The target here is an exosome protein from the TACK group of archaea, and the binder is a nanobody, a single antibody domain that reaches its target mostly through three loops, the CDRs. The site is awkward. It is largely a strand surface where greasy side chains sit among many charged ones, both acidic and basic. A binder has to cover the greasy patches without burying a charge that has no partner, and it has to put its own charges beside opposite ones. Each variant below carries two edits, made on the best design so far, which we call the baseline. Structures and binding outcomes alike are computed, not measured, so experiments could disagree with them.

Target sequence: MKSETALTERGAVVSSKPPIGYIEVRVFAHATEDPEKVLTAIRNLLPVEVGEGVVFRKTQLSGHHGNPIVLFEVKLTDKHLLPAVLQKIGAGLTRFDKEQLGCDIKMHLEKRNLFLRFDKQSAFQGKARFSQNDPIHFKVHFKDKSFEEIVVFCSDARLLP

Starting nanobody, the first baseline: QVQLQESGGGLVQAGGSLRLSCAASGNTSGIDTMGWYRQAPGKEREFVAGITRDGNPFYADSVKGRFTISRDNAKNTVYLQMNSLKPEDTAVYYCAVPFFLGLVREDDYDYWGQGTQVTVSS

The two are predicted to dock like this:
Amino acid sequence: MKSETALTERGAVVSSKPPIGYIEVRVFAHATEDPEKVLTAIRNLLPVEVGEGVVFRKTQLSGHHGNPIVLFEVKLTDKHLLPAVLQKIGAGLTRFDKEQLGCDIKMHLEKRNLFLRFDKQSAFQGKARFSQNDPIHFKVHFKDKSFEEIVVFCSDARLLP
Amino acid sequence: QVQLQESGGGLVQAGGSLRLSCAASGNTSGIDTMGWYRQAPGKEREFVAGITRDGNPFYADSVKGRFTISRDNAKNTVYLQMNSLKPEDTAVYYCAVPFFLGLVREDDYDYWGQGTQVTVSS
């Protein structure tokens, strides 16, 4: 058994102090996109038990020349499930993306928030890939952790090589 | 890490125009959207307009057709051209550089300009 041996350590870790306070997810759906496919892309990045229960808030916006754009957003607050979100992402990331995040991790951390951006097309296909082009945005808010502790947490979740 | 420098606010007659600008400097590599928000007295801060790194603008319905946002990526500068101004546009306008795509929640934004007053008189 891989363990964190310390079941006692495990037991202590299962105390009432979850490491992540919340996760926010946001994405645009442009007029040329199918909103249901965009929402499916988000759900594919989440553990099933999290993704099936989410209800998205929808905000209508207007682009240049009045083209409609929709902002979808959700805030995930079930603290016991939130580490599993990062673990799923870490399990699915390519080595290249993990190496890139490791190289520029400071650019993804601000205060106690980790910001990750995923390619919509890849996510719709069930793959986690980082992207800066019209991405799915994740904000992971950590509780009571220093920068160094957050980096260790990311490594433990296999977001880093 | 990011500094924002705003200009262009002031007093203008209804029907008039103003152009706001905001330059971002410092560690700008994590920035995706650059945007403008406003807060009128007694109201919550609201989104006005934003523009993605790819140059795609988006607007709140209240300013559609009257305001134009544009971006100069080489200068990391965002502009807001405000035409056909109405007294209801009176507010403090803030430049914001969120690391996250946010519209109304203040705690989503890591860096804000100091705000510039726009006053539209009848």
């Amino acid at each position: 058994m891989k363990s964190e041996t310390a079941l006692t350590e495990r037991g202590a870790v299962v105390s009432s102090k979850p490491p992540i306070g919340y996760i926010e997810v946001r994405v645009f759906a442009h007029a040329t996109e199918d909103p249901e496919k965009v929402l499916t892309a988000i759900r594919n990045l989440l553990p099933v038990e999290v993704g099936e229960g989410v209800v998205f808030r929808k905000t209508q916006l207007s682009g240049h020349h009045g083209n409609p754009i929709v902002l979808f957003e959700v805030k995930l607050t079930d603290k016991h499930l939130l580490p599993a979100v990062l673990q799923k992402i870490g399990a699915g990331l390519t080595r290249f993306d993990k190496e890139q995040l490791g190289c520029d991790i400071k650019m993804h951390l601000e205060k106690r928030n980790l910001f990750l951006r995923f390619d919509k097309q890849s996510a719709f296909q069930g793959k986690a890939r980082f992207s800066q082009n019209d991405p799915i945005h994740f904000k992971v808010h950590f509780k009571d952790k220093s920068f160094e502790e957050i980096v260790v947490f990311c490594s433990d979740a296999r977001l880093l090589p | 890490q990011v500094q924002l420098q705003e200009s262009g606010g002031g007093l203008v007659q209804a029907g008039g125009s103003l152009r706001l600008s905001c330059a971002a400097s410092g560690n700008t590599s994590g920035i995706d959207t650059m945007g403008w928000y406003r807060q009128a007295p007694g109201k919550e801060r609201e989104f006005v307009a934003g523009i993605t790194r790819d140059g795609n603008p988006f607007y709140a319905d209240s300013v559609k057709g009257r305001f134009t946002i544009s971006r100069d990526n080489a200068k990391n500068t965002v502009y807001l051209q405000m035409n056909s101004l109405k007294p209801e546009d009176t507010a403090v306008y803030y430049c914001a550089v969120p690391f996250f795509l946010g519209l109304v929640r203040e705690d989503d934004y890591d860096y804000w300009g100091q705000g510039t007053q726009v006053t539209v008189s009848s």

Residues are numbered sequentially along each chain, not by an antibody scheme.

Problem: Is Leu101Tyr with Asp108Asn an upgrade over the baseline for binding?

Solution: No, it's a predicted downgrade. Both residues are in CDR3. In the baseline, Leu101 packs against the target's Arg26, Phe28 and His137, and its backbone hydrogen-bonds to Arg26. Asp108 forms a salt bridge with the same Arg26, though target Glu24 is also near. The variant's modelled pose is too uncertain to read new contacts from. One likely factor is that neutral Asn108 can't replace the salt bridge. The baseline stays.

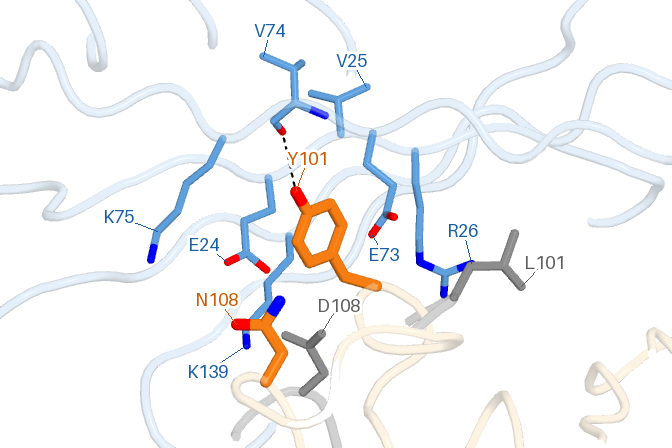
Leu101Tyr and Asp108Asn in close-up, with the old side chains gray, the new ones orange and target residues including Glu24, Arg26 and Lys139 blue. Here and below, any dashes link polar atoms that lie close in one sampled model; some don't hold up in repeat predictions, and the text doesn't count them.

Problem: Is the Phe100Asp, Asp110Gly variant a stronger or weaker binder than the baseline?

Solution: Weaker, by prediction. Phe100, in CDR3, lies across a wide stretch of target: Glu24, Val25, Arg26, Phe115, His137, Phe138 and Lys139. Asp110 only grazes target Lys111. The variant has no reliable pose, so its contacts stay unknown. Asp100 is small and charged, and probably can't cover the greasy part of that stretch as Phe100 does. The baseline is unchanged.

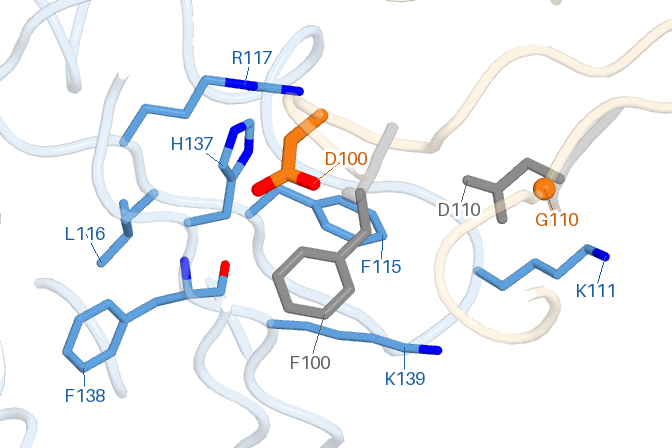
Phe100Asp and Asp110Gly, with the variant laid onto the earlier design's pose, near target residues including Lys111, Phe115, His137 and Phe138.

Problem: Say we engineer Gly30Tyr and Asp110Lys into the binder. Gain, loss, or no real change in binding?

Solution: No real change is predicted. In CDR1, residue 30 keeps its backbone hydrogen bond to target Arg117, while the new tyrosine hydrogen-bonds to Asp104 and His108 and packs on Met107, His108 and Gln132. In CDR3, Lys110 gains a salt bridge with target Glu110. Elsewhere, the binder's Asp32 stops packing on His137 and its Tyr111 loses a hydrogen bond to Glu110. Perhaps those losses offset the gains. Neither edit is carried forward.

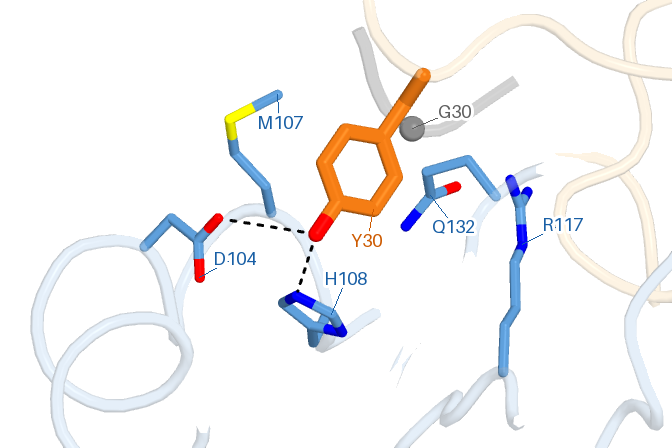
Gly30Tyr beside target residues Asp104, Met107, His108, Arg117 and Gln132.

Problem: Would the binder bind better or worse after Ile31Phe and Pro57Ala?

Solution: Better, the model predicts. Residue 31, in CDR1, has no steady target contact before or after. In CDR2, Pro57 packs on target His64, while Ala57 instead shares a backbone-to-backbone hydrogen bond with it. In CDR3, Leu101 now also packs on Leu71, and Val104 on Leu61. That extra greasy contact may help, but the two edits can't be told apart. Both join the baseline.

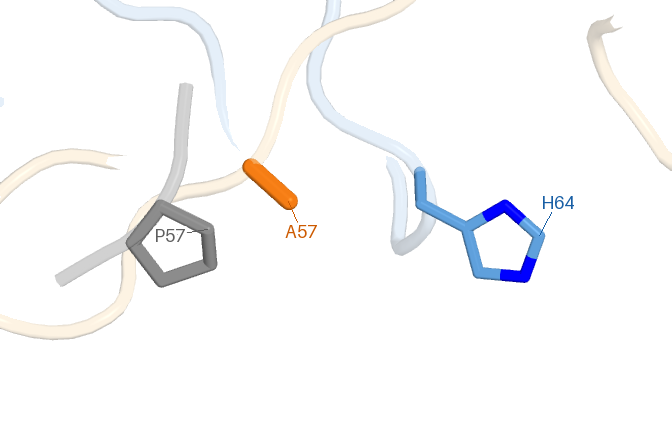
Pro57Ala beside the target's His64.

Problem: Is Gly102Arg with Val104Tyr an upgrade over the baseline for binding?

Solution: No, it's a large predicted downgrade. Both positions are in CDR3. Gly102 just brushes target Phe28, and Val104 packs on Leu61. The variant settles into no trustworthy pose, so there are no new contacts to describe. Both replacements are much bulkier, and a likely reading is that this part of the interface has little room for them. The baseline holds.

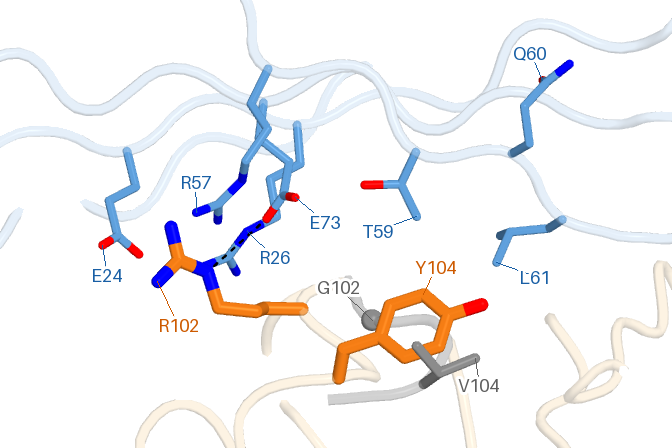
Gly102Arg and Val104Tyr near target residues including Glu24, Arg26, Arg57, Leu61 and Glu73.

Problem: Is the Thr33Tyr, Phe99Ile variant a stronger or weaker binder than the baseline?

Solution: Much weaker, by prediction. Thr33, in CDR1, lightly touches target Phe28, and Tyr33 makes no steady contact. In CDR3, Ile99 keeps what Phe99 had: packing on Glu110 and Phe115 and a backbone hydrogen bond to Arg117. Elsewhere, Phe58 gains packing on Phe28 and Ile69, while Gly30 loses its backbone hydrogen bond to Arg117 and Val104 its packing on Leu61. Isoleucine has no aromatic ring to set against Phe115, but these contacts don't fully explain so large a drop. The baseline stays.

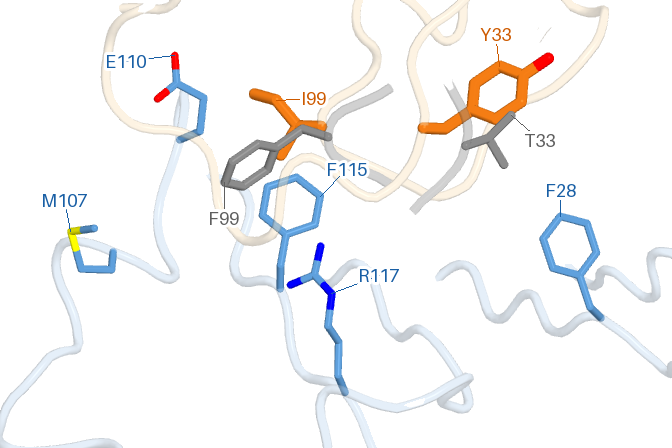
Thr33Tyr and Phe99Ile near target residues Phe28, Met107, Glu110, Phe115 and Arg117.

Problem: Say we engineer Asp54Glu and Gly102Ala into the binder. Gain, loss, or no real change in binding?

Solution: A gain is predicted. In CDR2, Asp54 sits near target Asp134, a like charge. Glu54 is still near it, but now packs on it and hydrogen-bonds to its backbone. In CDR3, Ala102 touches Arg26 and Phe28 only lightly, much as Gly102 touched Phe28. Ala57 loses its backbone hydrogen bond to His64, and Phe100 its packing on Val25. Glutamate's extra length may be what allows the new contact, though the edits weren't tested apart. Both enter the baseline.

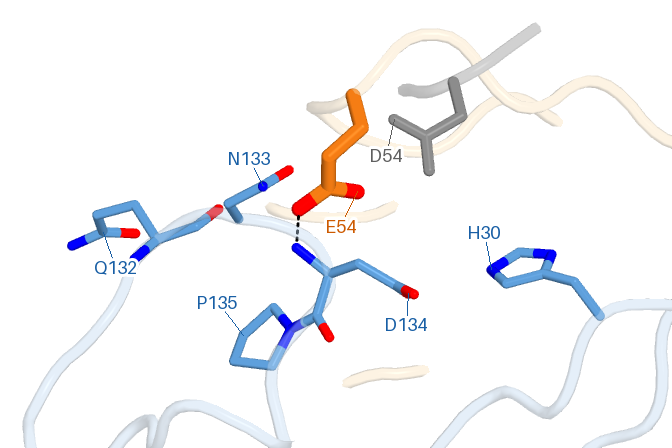
Asp54Glu beside target residues His30, Gln132, Asn133, Asp134 and Pro135.

Problem: Would the binder bind better or worse after Thr52Ser and Phe58Leu?

Solution: Worse, apparently, in the model's estimate. Both residues are in CDR2. Thr52 packs on target Phe28, which Ser52 only skims. Phe58 packs on Leu61 and Ile69, while Leu58 packs on Ser62 instead. Asn56 picks up Ile69, but Val104 lets go of Leu61. Both new side chains are smaller, which probably leaves the greasy patch less well covered. Neither edit is kept.

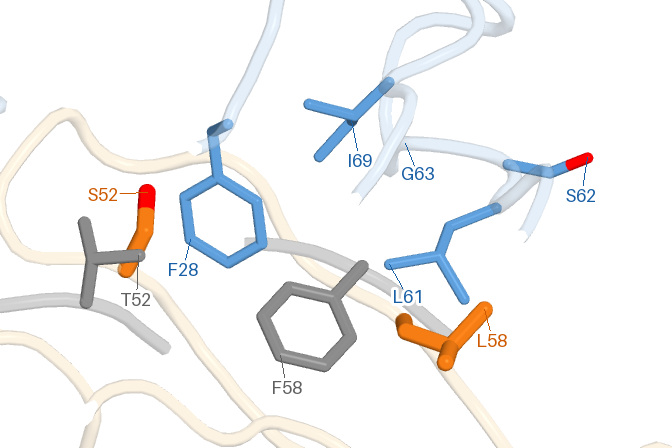
Thr52Ser and Phe58Leu near target residues Phe28, Leu61, Ser62, Gly63 and Ile69.

Problem: Is Phe99Glu with Leu101Thr an upgrade over the baseline for binding?

Solution: No, it's a predicted downgrade, and a large one. In CDR3, Phe99 packs on target Glu110 and Phe115. Leu101 packs on Arg26, Val27, Phe28, Leu71 and His137, with a backbone hydrogen bond to Arg26. No dependable pose emerges for the variant. Glu99 would bring a negative charge to where Phe99 meets the negative Glu110, a plausible part of the trouble. The baseline is unchanged.

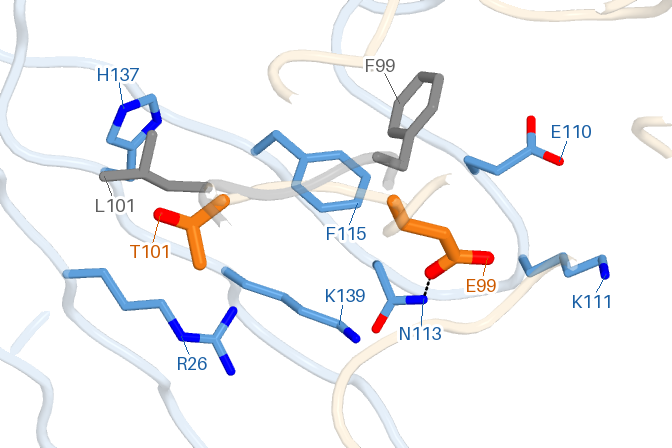
Phe99Glu and Leu101Thr near target residues including Arg26, Glu110, Phe115 and His137.

Problem: Is the Leu101Pro, Tyr109Asp variant a stronger or weaker binder than the baseline?

Solution: Much stronger, by prediction. Both edits are in CDR3, and the whole modelled pose shifts. Pro101 keeps packing only on target Arg26 and Leu71. Tyr109 had no steady contact, whereas Asp109 forms salt bridges with Lys111 and Lys139 and hydrogen bonds with Tyr22, Asn113 and His141. In CDR1, Ser29 and Gly30 gain backbone hydrogen bonds to Arg117 and His137, and Phe31 now packs on Phe115. A negative charge between two lysines is a likely contributor, but the edits came together, so neither can claim the gain. Both join the baseline.

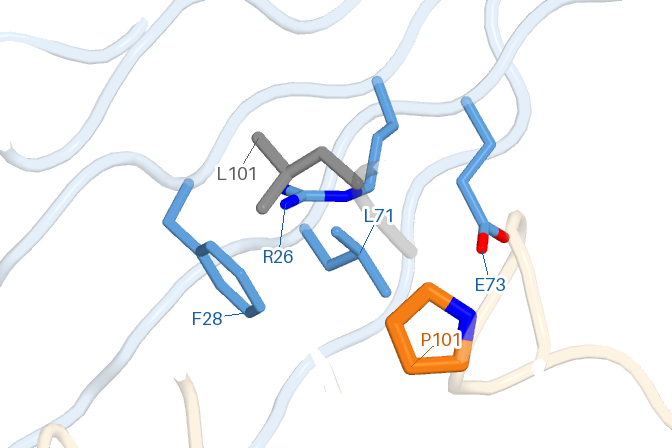
Leu101Pro, with the old binder laid onto the new pose, beside target residues Arg26, Phe28, Leu71 and Glu73.

Problem: Say we engineer Arg53His and Phe100Tyr into the binder. Gain, loss, or no real change in binding?

Solution: A large loss is predicted. In CDR2, Arg53 sits near target Arg117, a like charge, and His53 makes no steady contact. In CDR3, Phe100 packs on Glu24, Arg26, Glu73 and Val74, but Tyr100 only on Arg26. Phe31 gains Glu110, while Asp32 loses its salt bridge with Arg26 and Phe99 its packing on Glu24 and Val25. Tyrosine's added polar group may suit this packed spot poorly. The baseline stays.

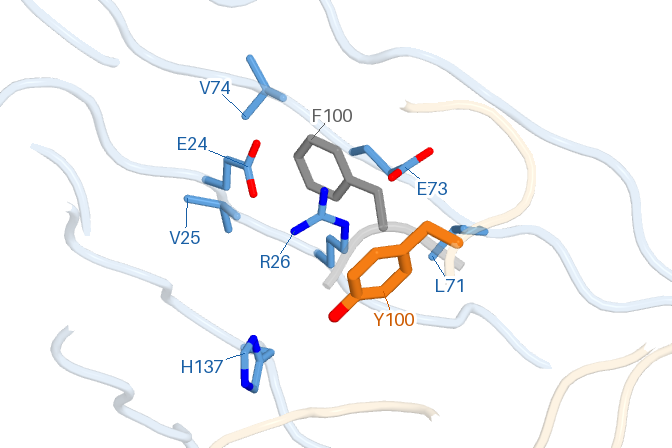
Phe100Tyr near target residues including Glu24, Arg26, Leu71, Glu73 and Val74.

Problem: Would the binder bind better or worse after Asp32Gln and Tyr59Phe?

Solution: Much worse, the model predicts. In CDR1, Asp32 has salt bridges with target Arg26 and Arg117. Gln32 still packs on Arg117 and His137 but, being neutral, loses both bridges, which is the likeliest reason for the drop. In CDR2, Phe59 keeps Tyr59's packing on Gly63 and backbone-to-backbone hydrogen bond with Ser62. Phe99 also loses its packing on Glu24, Val25 and Arg26. Neither edit is carried forward.

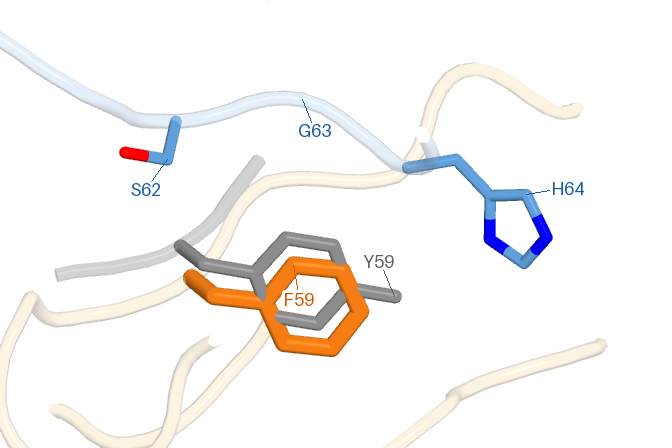
Tyr59Phe beside target residues Ser62, Gly63 and His64.

Problem: Is Phe31Leu with Phe58Trp an upgrade over the baseline for binding?

Solution: No, it's a predicted downgrade. Phe31, in CDR1, packs on target Phe115, and Leu31 has no steady contact. In CDR2, Trp58 packs on Phe28 and Leu61 just as Phe58 does. Asn27 gains a hydrogen bond to Glu110, but Gly30 loses its backbone hydrogen bond to His137 and framework residue Phe47 its packing on Leu61. The lost aromatic contact with Phe115 may matter. The baseline holds.

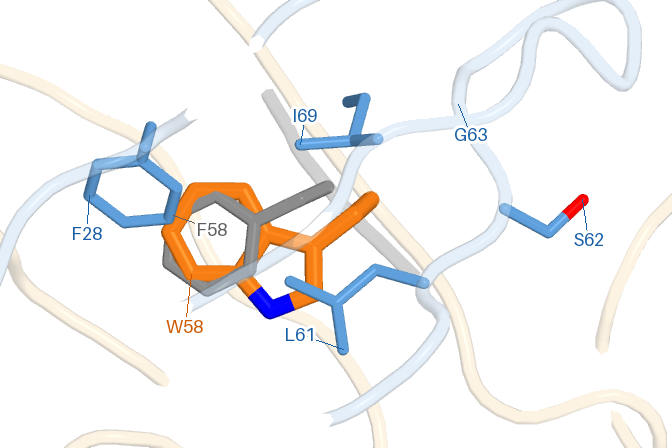
Phe58Trp near target residues Phe28, Leu61, Ser62, Gly63 and Ile69.

Problem: Is the Phe58Tyr, Ala102Gly variant a stronger or weaker binder than the baseline?

Solution: Much weaker, by prediction. Tyr58 still packs on target Phe28 and Leu61. In CDR3, Ala102 packs on Thr59, while Gly102 only brushes Arg26, Phe28 and Leu71. Phe100 gains contacts with Arg26, His137 and Phe138, but in CDR1 Ser29 loses its hydrogen bonds to Met107 and Arg117, and Gly30 its backbone bond to His137. Glycine has no side chain to pack with, yet that alone hardly accounts for the size of the loss. The baseline is unchanged.

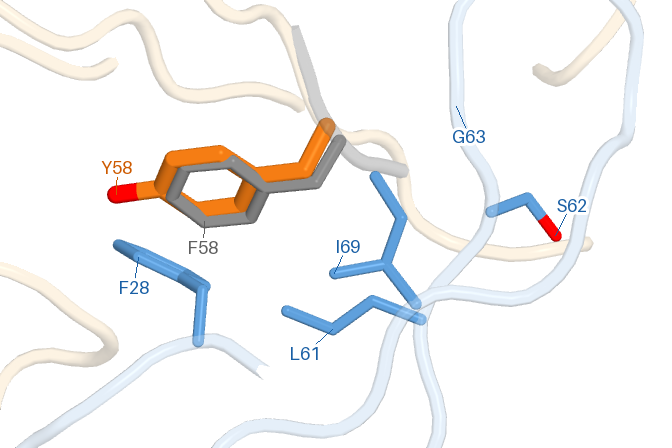
Phe58Tyr near target residues Phe28, Leu61, Ser62, Gly63 and Ile69.

Problem: Say we engineer Thr52Ala and Ala102Ile into the binder. Gain, loss, or no real change in binding?

Solution: A loss is predicted. In CDR2, Thr52 packs on target Phe28, and Ala52 makes no steady contact. In CDR3, Ile102 packs on Leu61 and Leu71 as well as Thr59. Thr33 and Phe99 gain hydrogen bonds to Arg26, but Asp32 loses its salt bridge with that arginine, and Gly30 its backbone bond to His137. The lost charge pairing may outweigh the added greasy contact. Neither edit is kept.

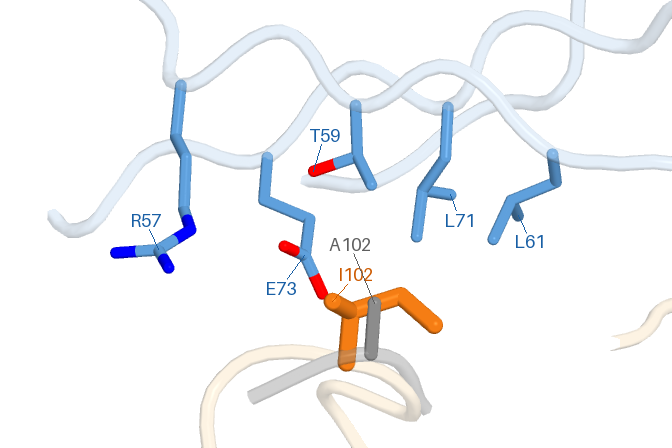
Ala102Ile near target residues Arg57, Thr59, Leu61, Leu71 and Glu73.

The best design overall is therefore the baseline set by Leu101Pro and Tyr109Asp, which also carries Ile31Phe, Pro57Ala, Asp54Glu and Gly102Ala. It is predicted to bind far better than the starting nanobody.

Final nanobody: QVQLQESGGGLVQAGGSLRLSCAASGNTSGFDTMGWYRQAPGKEREFVAGITREGNAFYADSVKGRFTISRDNAKNTVYLQMNSLKPEDTAVYYCAVPFFPALVREDDDDYWGQGTQVTVSS

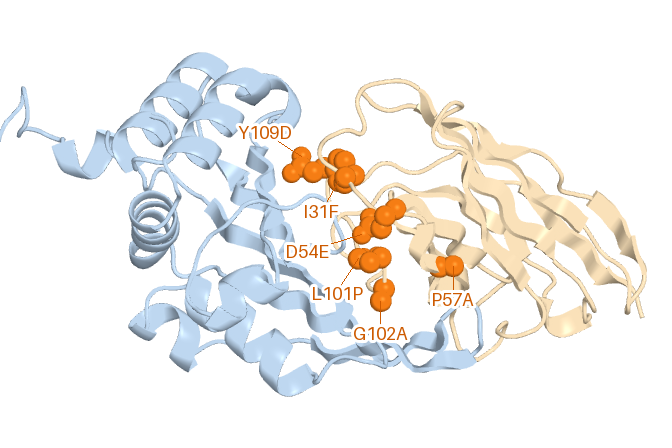
The whole final complex, with the target pale blue, the binder pale orange and the side chains that differ from the start shown as orange spheres.

What does this target want from a binder? The predictions favor aromatic side chains over the greasy patches: phenylalanine at 99 and 100 in CDR3, and at 58 in CDR2, where leucine, tryptophan and tyrosine all appear in weaker variants. Phe31 seems useful once it reaches Phe115. Thr52 looks worth keeping against Phe28, since serine and alanine both come with losses.

Negative charges are favored where the target is basic: Asp32 facing Arg26 and Arg117, and Asp109 facing Lys111 and Lys139. Glu54 suits the edge by Asp134, apparently through its hydrogen bond to the backbone there, despite the like charge. Position 102 seems to want something small, with alanine the best tried. At 101, proline appears in the best design, while tyrosine and threonine appear in weaker ones.

The things to avoid are an acid in place of Phe99 or Phe100, a neutral stand-in for Asp32, and bulk at 102. Since every variant paired two edits, each of these lessons is a lead to test alone, not a settled rule.